# Varying a nanobody against a bacterial toxin

The nanobody covers a largely helical surface of a bacterial toxin, a mix of charged and nonpolar side chains bordered by the toxin's N-terminus.

Target sequence: MPNSYTNSKQAEKDINHITKRSMADFGEVQTDKYLEGLAEALIKISLAPKLGRRFIHGETQQTYLYYRYISHIIYYRERKNDIFIIRILHTKMLPKKHL

Starting nanobody: QWQLVESGGGLVQAGGSLRLSCTASGFTYRISVAGWYRQTAGNEREWVAFIGRANDTEYADSVKGRFTISRDNAKNTVYLQMNSLKPEDTAVYYCAAAVRIRGRLVAYWGQGTPVTVSS

The predicted pose of the binder on its target:
Amino acid sequence: MPNSYTNSKQAEKDINHITKRSMADFGEVQTDKYLEGLAEALIKISLAPKLGRRFIHGETQQTYLYYRYISHIIYYRERKNDIFIIRILHTKMLPKKHL
Amino acid sequence: QWQLVESGGGLVQAGGSLRLSCTASGFTYRISVAGWYRQTAGNEREWVAFIGRANDTEYADSVKGRFTISRDNAKNTVYLQMNSLKPEDTAVYYCAAAVRIRGRLVAYWGQGTPVTVSS
């Protein structure tokens, strides 16, 4: 059975924010390319979750995985039948503060 | 009907080579990203190699330097060149590929091709 991914509500908002900023900064063509590559990265980690690095959240002690896509980091965890995309944050943002 | 078809598996002596092929059959859409996986009986599938739309590649540590993934977009085919094969490479090899359908990437698995590497 192929693995898939499920975006959290916050990850969907993160994607919307990325889209809006990229449209403003780079326009439609570059934004479409960036989002297509992001979708490919999400498929890639759903098919090979161990490509991500481990991250332990200091406050909750939960273990997460993260994978870098250009200027953003995808934070996720494995579930029985998929991966769950928690956040997609800019590389300058602190994961502890936003997870 | 809409499947990936693997071929090229077989029996080979250690140190030998095989080239696996994975062709999208019955699809009207081009393969976007693809990977190779392998599985031994009673174990989970293990990721082996990945190729992205820009031909960017990644490999599992156990196969780096020995395996090469490539693609031919005109033939809608993905390849895995396996060199310096070891008995530990014995497995059923599966292709997985994503195609874009109505704005979404959808991943499909092949049926598998067995590879046996003898000592």

Every structure and change in binding here is computed, not measured. Residues are numbered sequentially along each chain, rather than by an antibody scheme. Each step makes one substitution in the best design so far and is judged against it.

## p.Ala98Val

Binder Ala98, in CDR3, only grazes target Ile43. Is p.Ala98Val beneficial, detrimental or neutral?

Detrimental, by prediction, so alanine stays. The variant has no reliable modelled pose, leaving no contacts to explain the loss.

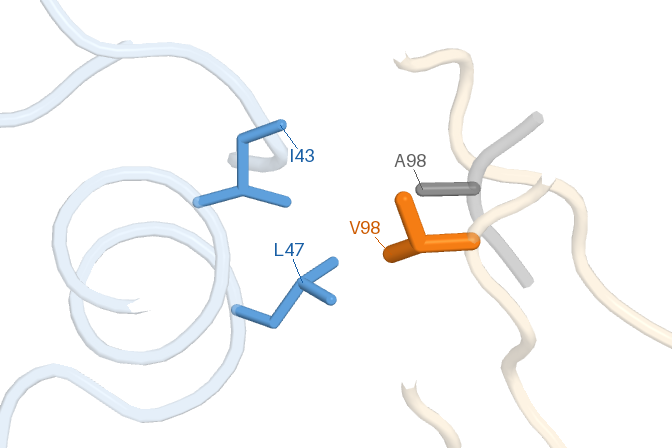
Binder p.Ala98Val, with the old side chain gray, the new one orange, and target Ile43 and Leu47 blue. Here and below, any dashes link polar atoms that lie close in one sampled model; the text goes by what most predictions agree on, which may be fewer bonds.

## p.Ala98Ile

What is the likely effect of p.Ala98Ile, which puts a longer side chain beside target Ile43?

Likely no real change in predicted binding, and alanine is kept. Isoleucine rests against Ile43 and binder Phe50 gains target Ala48 and Leu51, but binder Arg53 stops packing against target Glu40. These shifts may cancel, though they do not explain why isoleucine is tolerated and valine is not.

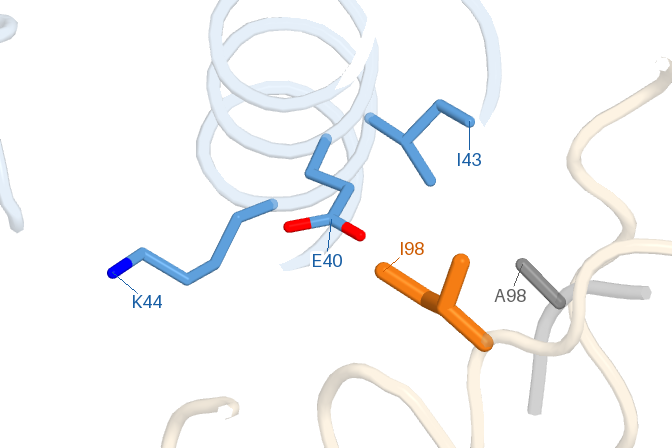
Binder p.Ala98Ile with target Glu40, Ile43 and Lys44.

## p.Arg53Tyr

Binder Arg53, in CDR2, forms salt bridges with target Glu36 and Glu40 and lies against the latter. How would you characterise p.Arg53Tyr?

Favourable: predicted binding improves, and tyrosine is carried forward. Tyr53 makes a backbone hydrogen bond to Glu40, while hydrogen bonds from binder Ser32 to Glu40 and binder Tyr37 to the backbone of target Leu47 disappear. The contacts alone do not account for the gain.

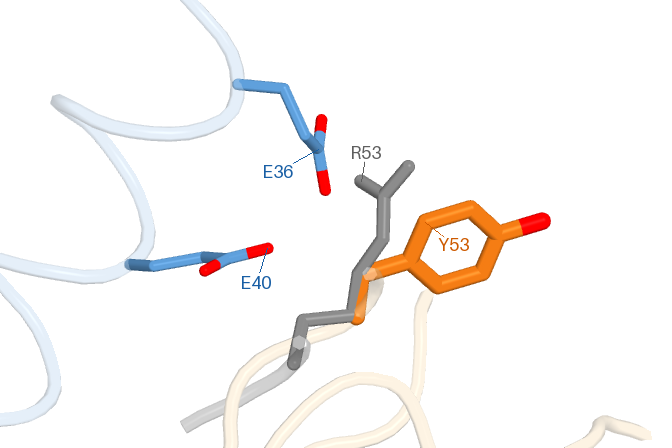
Binder p.Arg53Tyr with target Glu36 and Glu40.

## p.Phe50Asp

Binder Phe50, in CDR2, leans on target Lys44. Should p.Phe50Asp be avoided?

No, it greatly boosts predicted binding and is kept. Aspartate still touches Lys44 and adds a salt bridge, probably suiting the lysine's positive charge better than a ring does. Elsewhere, binder Ser32 regains its bond to target Glu40, binder Val33 meets Lys44, and binder Glu44 pairs with target Lys50.

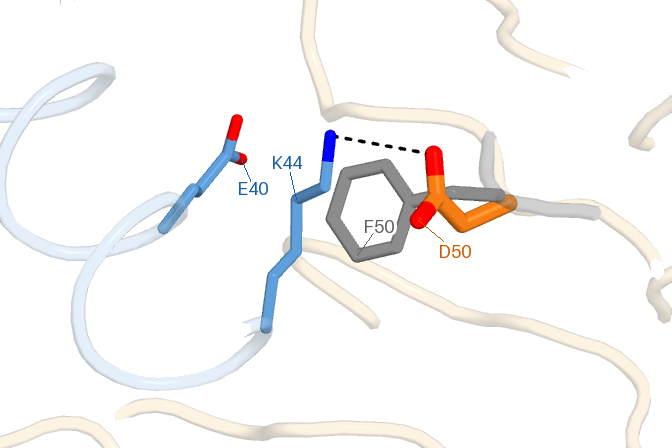
Binder p.Phe50Asp with target Glu40 and Lys44.

## p.Leu105Glu

Binder Leu105, in CDR3, nestles against Ala39, Glu40 and Ile43 of the target helix. Would p.Leu105Glu make a stronger or weaker binder?

Much weaker, by prediction, so leucine stays. No convincing pose emerges. Glutamate presumably puts a negative charge against nonpolar surface and close to the like charge of Glu40.

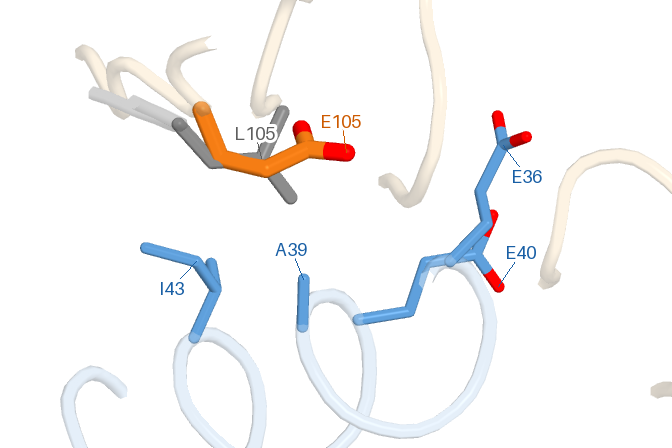
Binder p.Leu105Glu with target Glu36, Ala39, Glu40 and Ile43.

## p.Leu105Phe

The substitution p.Leu105Phe offers the same helical patch an aromatic ring. How does it compare with the best design so far?

It is predicted to fall far short and is dropped. The model cannot place this binder with confidence. Being hydrophobic is apparently not enough, and the flat ring may fit poorly where leucine sits.

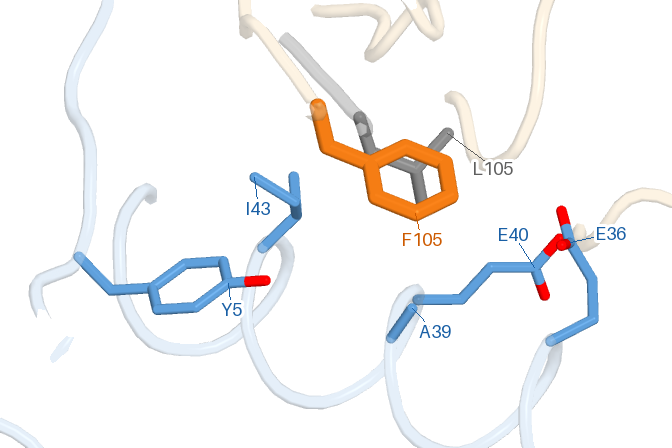
Binder p.Leu105Phe with target Tyr5, Ala39, Glu40 and Ile43.

## p.Ser32Lys

Binder Ser32, in CDR1, now hydrogen-bonds to target Glu36 and Glu40. Does p.Ser32Lys count as beneficial, detrimental or neutral?

Strongly detrimental to predicted binding, so serine remains. No dependable pose is found. Although lysine complements the glutamates in charge, it may be too long for the space.

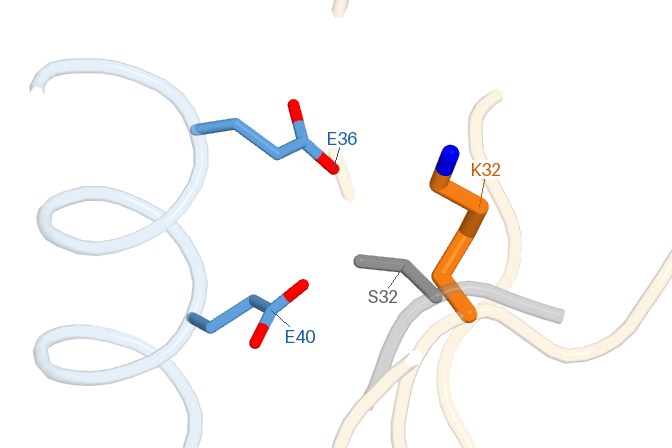
Binder p.Ser32Lys with target Glu36 and Glu40.

## p.Asp50Ser

Binder Asp50 touches target Lys44 and forms a salt bridge with it. What is p.Asp50Ser likely to do?

A loss in binding is predicted, and aspartate stays. Serine hardly reaches Lys44, and binder Ala98 and Ala107 lose their packing against target Ile43. A small polar group seems a poor replacement for the charge pair.

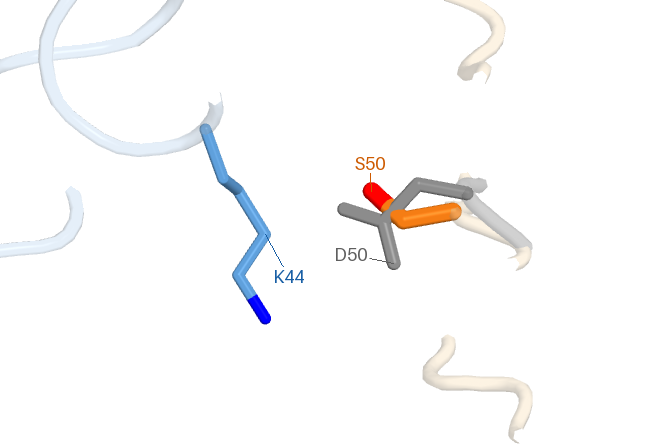
Binder p.Asp50Ser with target Lys44.

## p.Asp50Glu

How would you describe the effect of p.Asp50Glu, which lengthens the acidic partner of target Lys44 by one carbon?

Very unfavourable: predicted binding suffers badly, so aspartate is retained. The variant lacks a trustworthy pose. This suggests that the placement of the carboxylate matters as well as its charge.

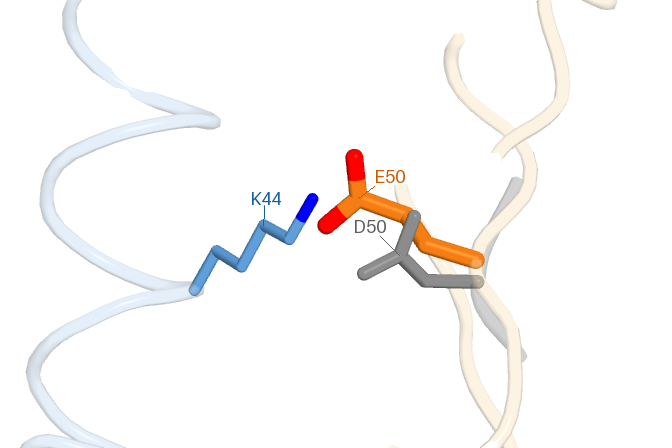
Binder p.Asp50Glu with target Lys44.

## p.Gly52Thr

Binder Gly52, in CDR2, makes only glancing contact with target Glu40. Is p.Gly52Thr one to avoid?

No, it raises predicted binding and is carried forward. Threonine settles against Glu40, plausibly filling space that glycine leaves empty. Binder Val33 gains a backbone hydrogen bond to Glu40, binder Trp47 meets target Ala48, and binder Asp56 no longer sits close to the like charge of Glu40.

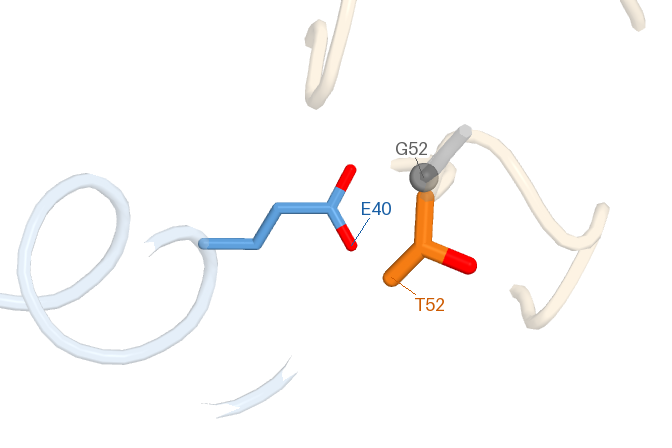
Binder p.Gly52Thr with target Glu40.

## p.Arg30Lys

Binder Arg30, in CDR1, forms a salt bridge with target Glu36. Would you call the p.Arg30Lys variant stronger or weaker?

Neither: predicted binding is comparable, and arginine stays. Lysine makes no lasting contact with the target, so this salt bridge appears dispensable, perhaps because Glu36 has other partners.

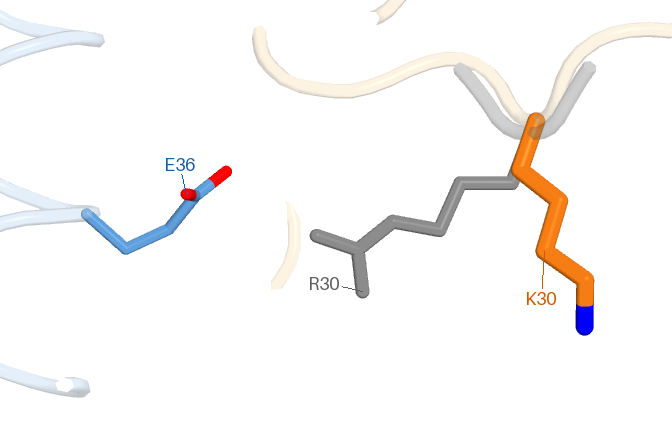
Binder p.Arg30Lys with target Glu36.

## p.Leu105Val

With p.Leu105Val, the binder side chain covering target Ala39, Glu40 and Ile43 becomes shorter. How does this fare against the best design so far?

It is expected to underperform by a wide margin and is set aside. Its modelled pose is uncertain. Valine branches nearer the backbone and may be unable to span the patch.

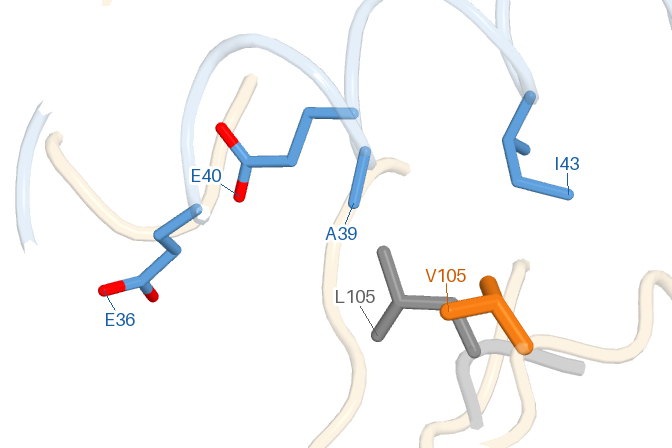
Binder p.Leu105Val with target Ala39, Glu40 and Ile43.

## p.Arg104Ile

Binder Arg104, in CDR3, just brushes target Tyr5. Is p.Arg104Ile helpful, harmful or neutral?

Neutral in the prediction, so arginine remains. Isoleucine finds no stable contact, which suggests that this position lies at the fringe of the interface.

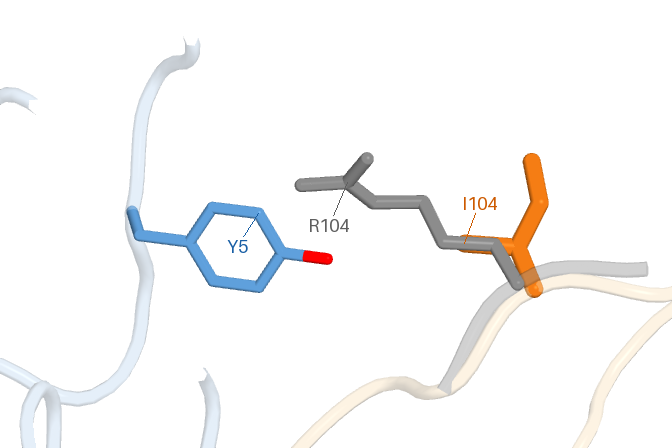
Binder p.Arg104Ile with target Tyr5.

## p.Arg104Thr

What would you expect from p.Arg104Thr, which swaps that arginine near target Tyr5 for a small polar residue?

Likely no real change in computed binding, and arginine again stays. Threonine also has no persistent contact, so neither charge nor bulk seems to matter much here.

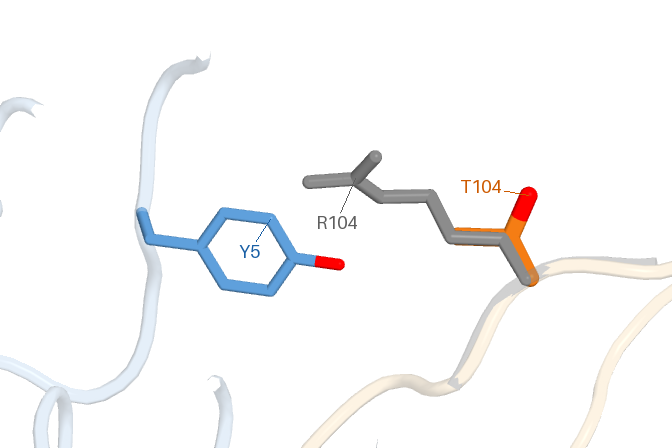
Binder p.Arg104Thr with target Tyr5.

## p.Ser32Ile

Binder Ser32 has hydrogen bonds to target Glu36 and Glu40. How would you characterise p.Ser32Ile?

Highly unfavourable: predicted binding drops sharply, and serine is kept. No credible pose results. Isoleucine has no hydroxyl and, like lysine, is larger than serine, so lost bonds and crowding are both plausible causes.

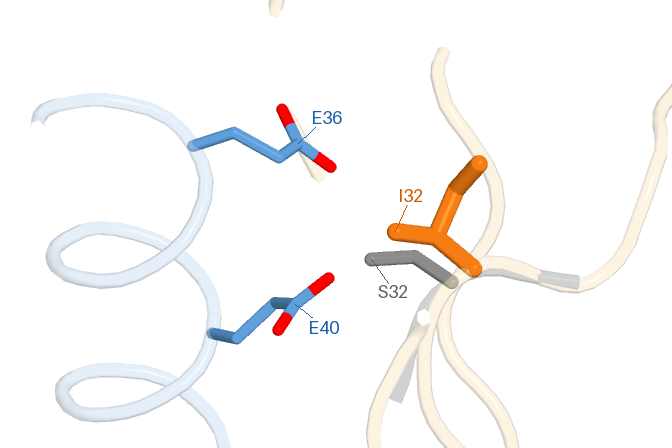
Binder p.Ser32Ile with target Glu36 and Glu40.

## p.Ala107Gln

Binder Ala107, in CDR3, sits against target Ile43 and Leu47 and makes a backbone hydrogen bond to target Asn3. Should p.Ala107Gln be avoided?

Yes, predicted binding falls steeply, so alanine stays. Glutamine keeps only the Ile43 contact, and binder Leu105 loses its packing against target Glu40. The longer, polar side chain probably fits this nonpolar spot poorly.

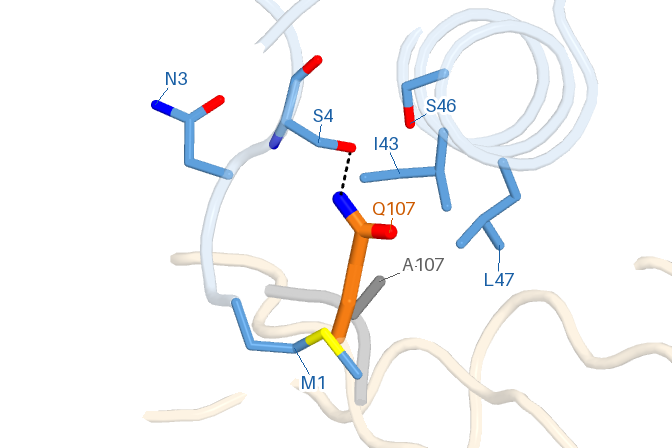
Binder p.Ala107Gln with target Asn3, Ile43 and Leu47.

## p.Leu105His

Binder Leu105 lies across target Ala39, Glu40 and Ile43. Would p.Leu105His give a stronger or weaker binder?

Far weaker, by prediction, and leucine is retained. Histidine keeps Ala39 and Ile43 and hydrogen-bonds to target Glu36, but loses Glu40. Binder Val33 also loses target Lys44, and binder Ala107 its bond to target Asn3. Together with the other replacements, this suggests a need for leucine's particular nonpolar shape.

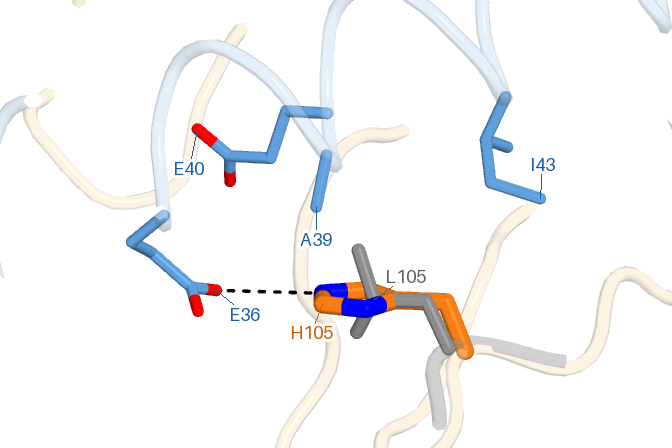
Binder p.Leu105His with target Glu36, Ala39, Glu40 and Ile43.

## The resulting design

The best design overall carries p.Phe50Asp, p.Gly52Thr and p.Arg53Tyr, all in CDR2. It is predicted to bind far better than the start, with moderate confidence in the modelled interface.

Final sequence: QWQLVESGGGLVQAGGSLRLSCTASGFTYRISVAGWYRQTAGNEREWVADITYANDTEYADSVKGRFTISRDNAKNTVYLQMNSLKPEDTAVYYCAAAVRIRGRLVAYWGQGTPVTVSS

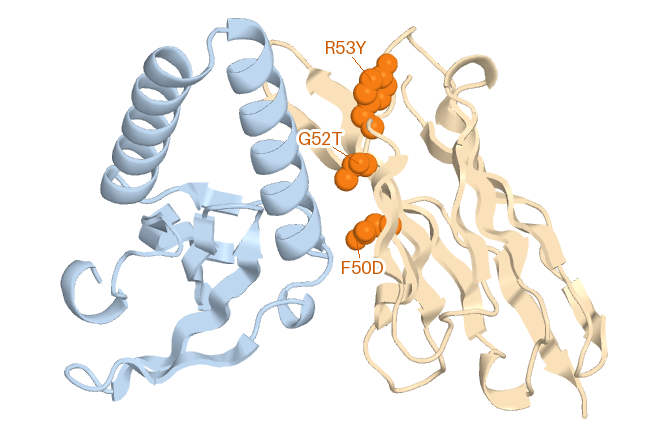
The final complex, with the target pale blue, the binder pale orange, and side chains that differ from the start as orange spheres.

## What this target wants

Opposite target Lys44, the predictions favour aspartate at binder position 50, sharing the lysine with binder Glu58. Phenylalanine, serine and even glutamate at position 50 do worse.

Around target Glu36 and Glu40, they favour uncharged binder residues: a small hydrogen-bonding Ser32, Thr52 for packing, and Tyr53 over arginine. Binder Arg30 and Arg100 do form salt bridges to Glu36, but positive charge is no automatic advantage.

Over target Ala39, Ile43 and Leu47, they favour closely fitted nonpolar side chains, notably binder Leu105 and Ala107, with framework Tyr37 and Trp109 also covering Leu47. Binder position 98 accepts alanine or isoleucine, but not valine.

Binder positions 30 and 104 tolerate the substitutions tried. The predictions weigh most heavily against enlarging Ser32 or Ala107, lengthening Asp50, or replacing Leu105.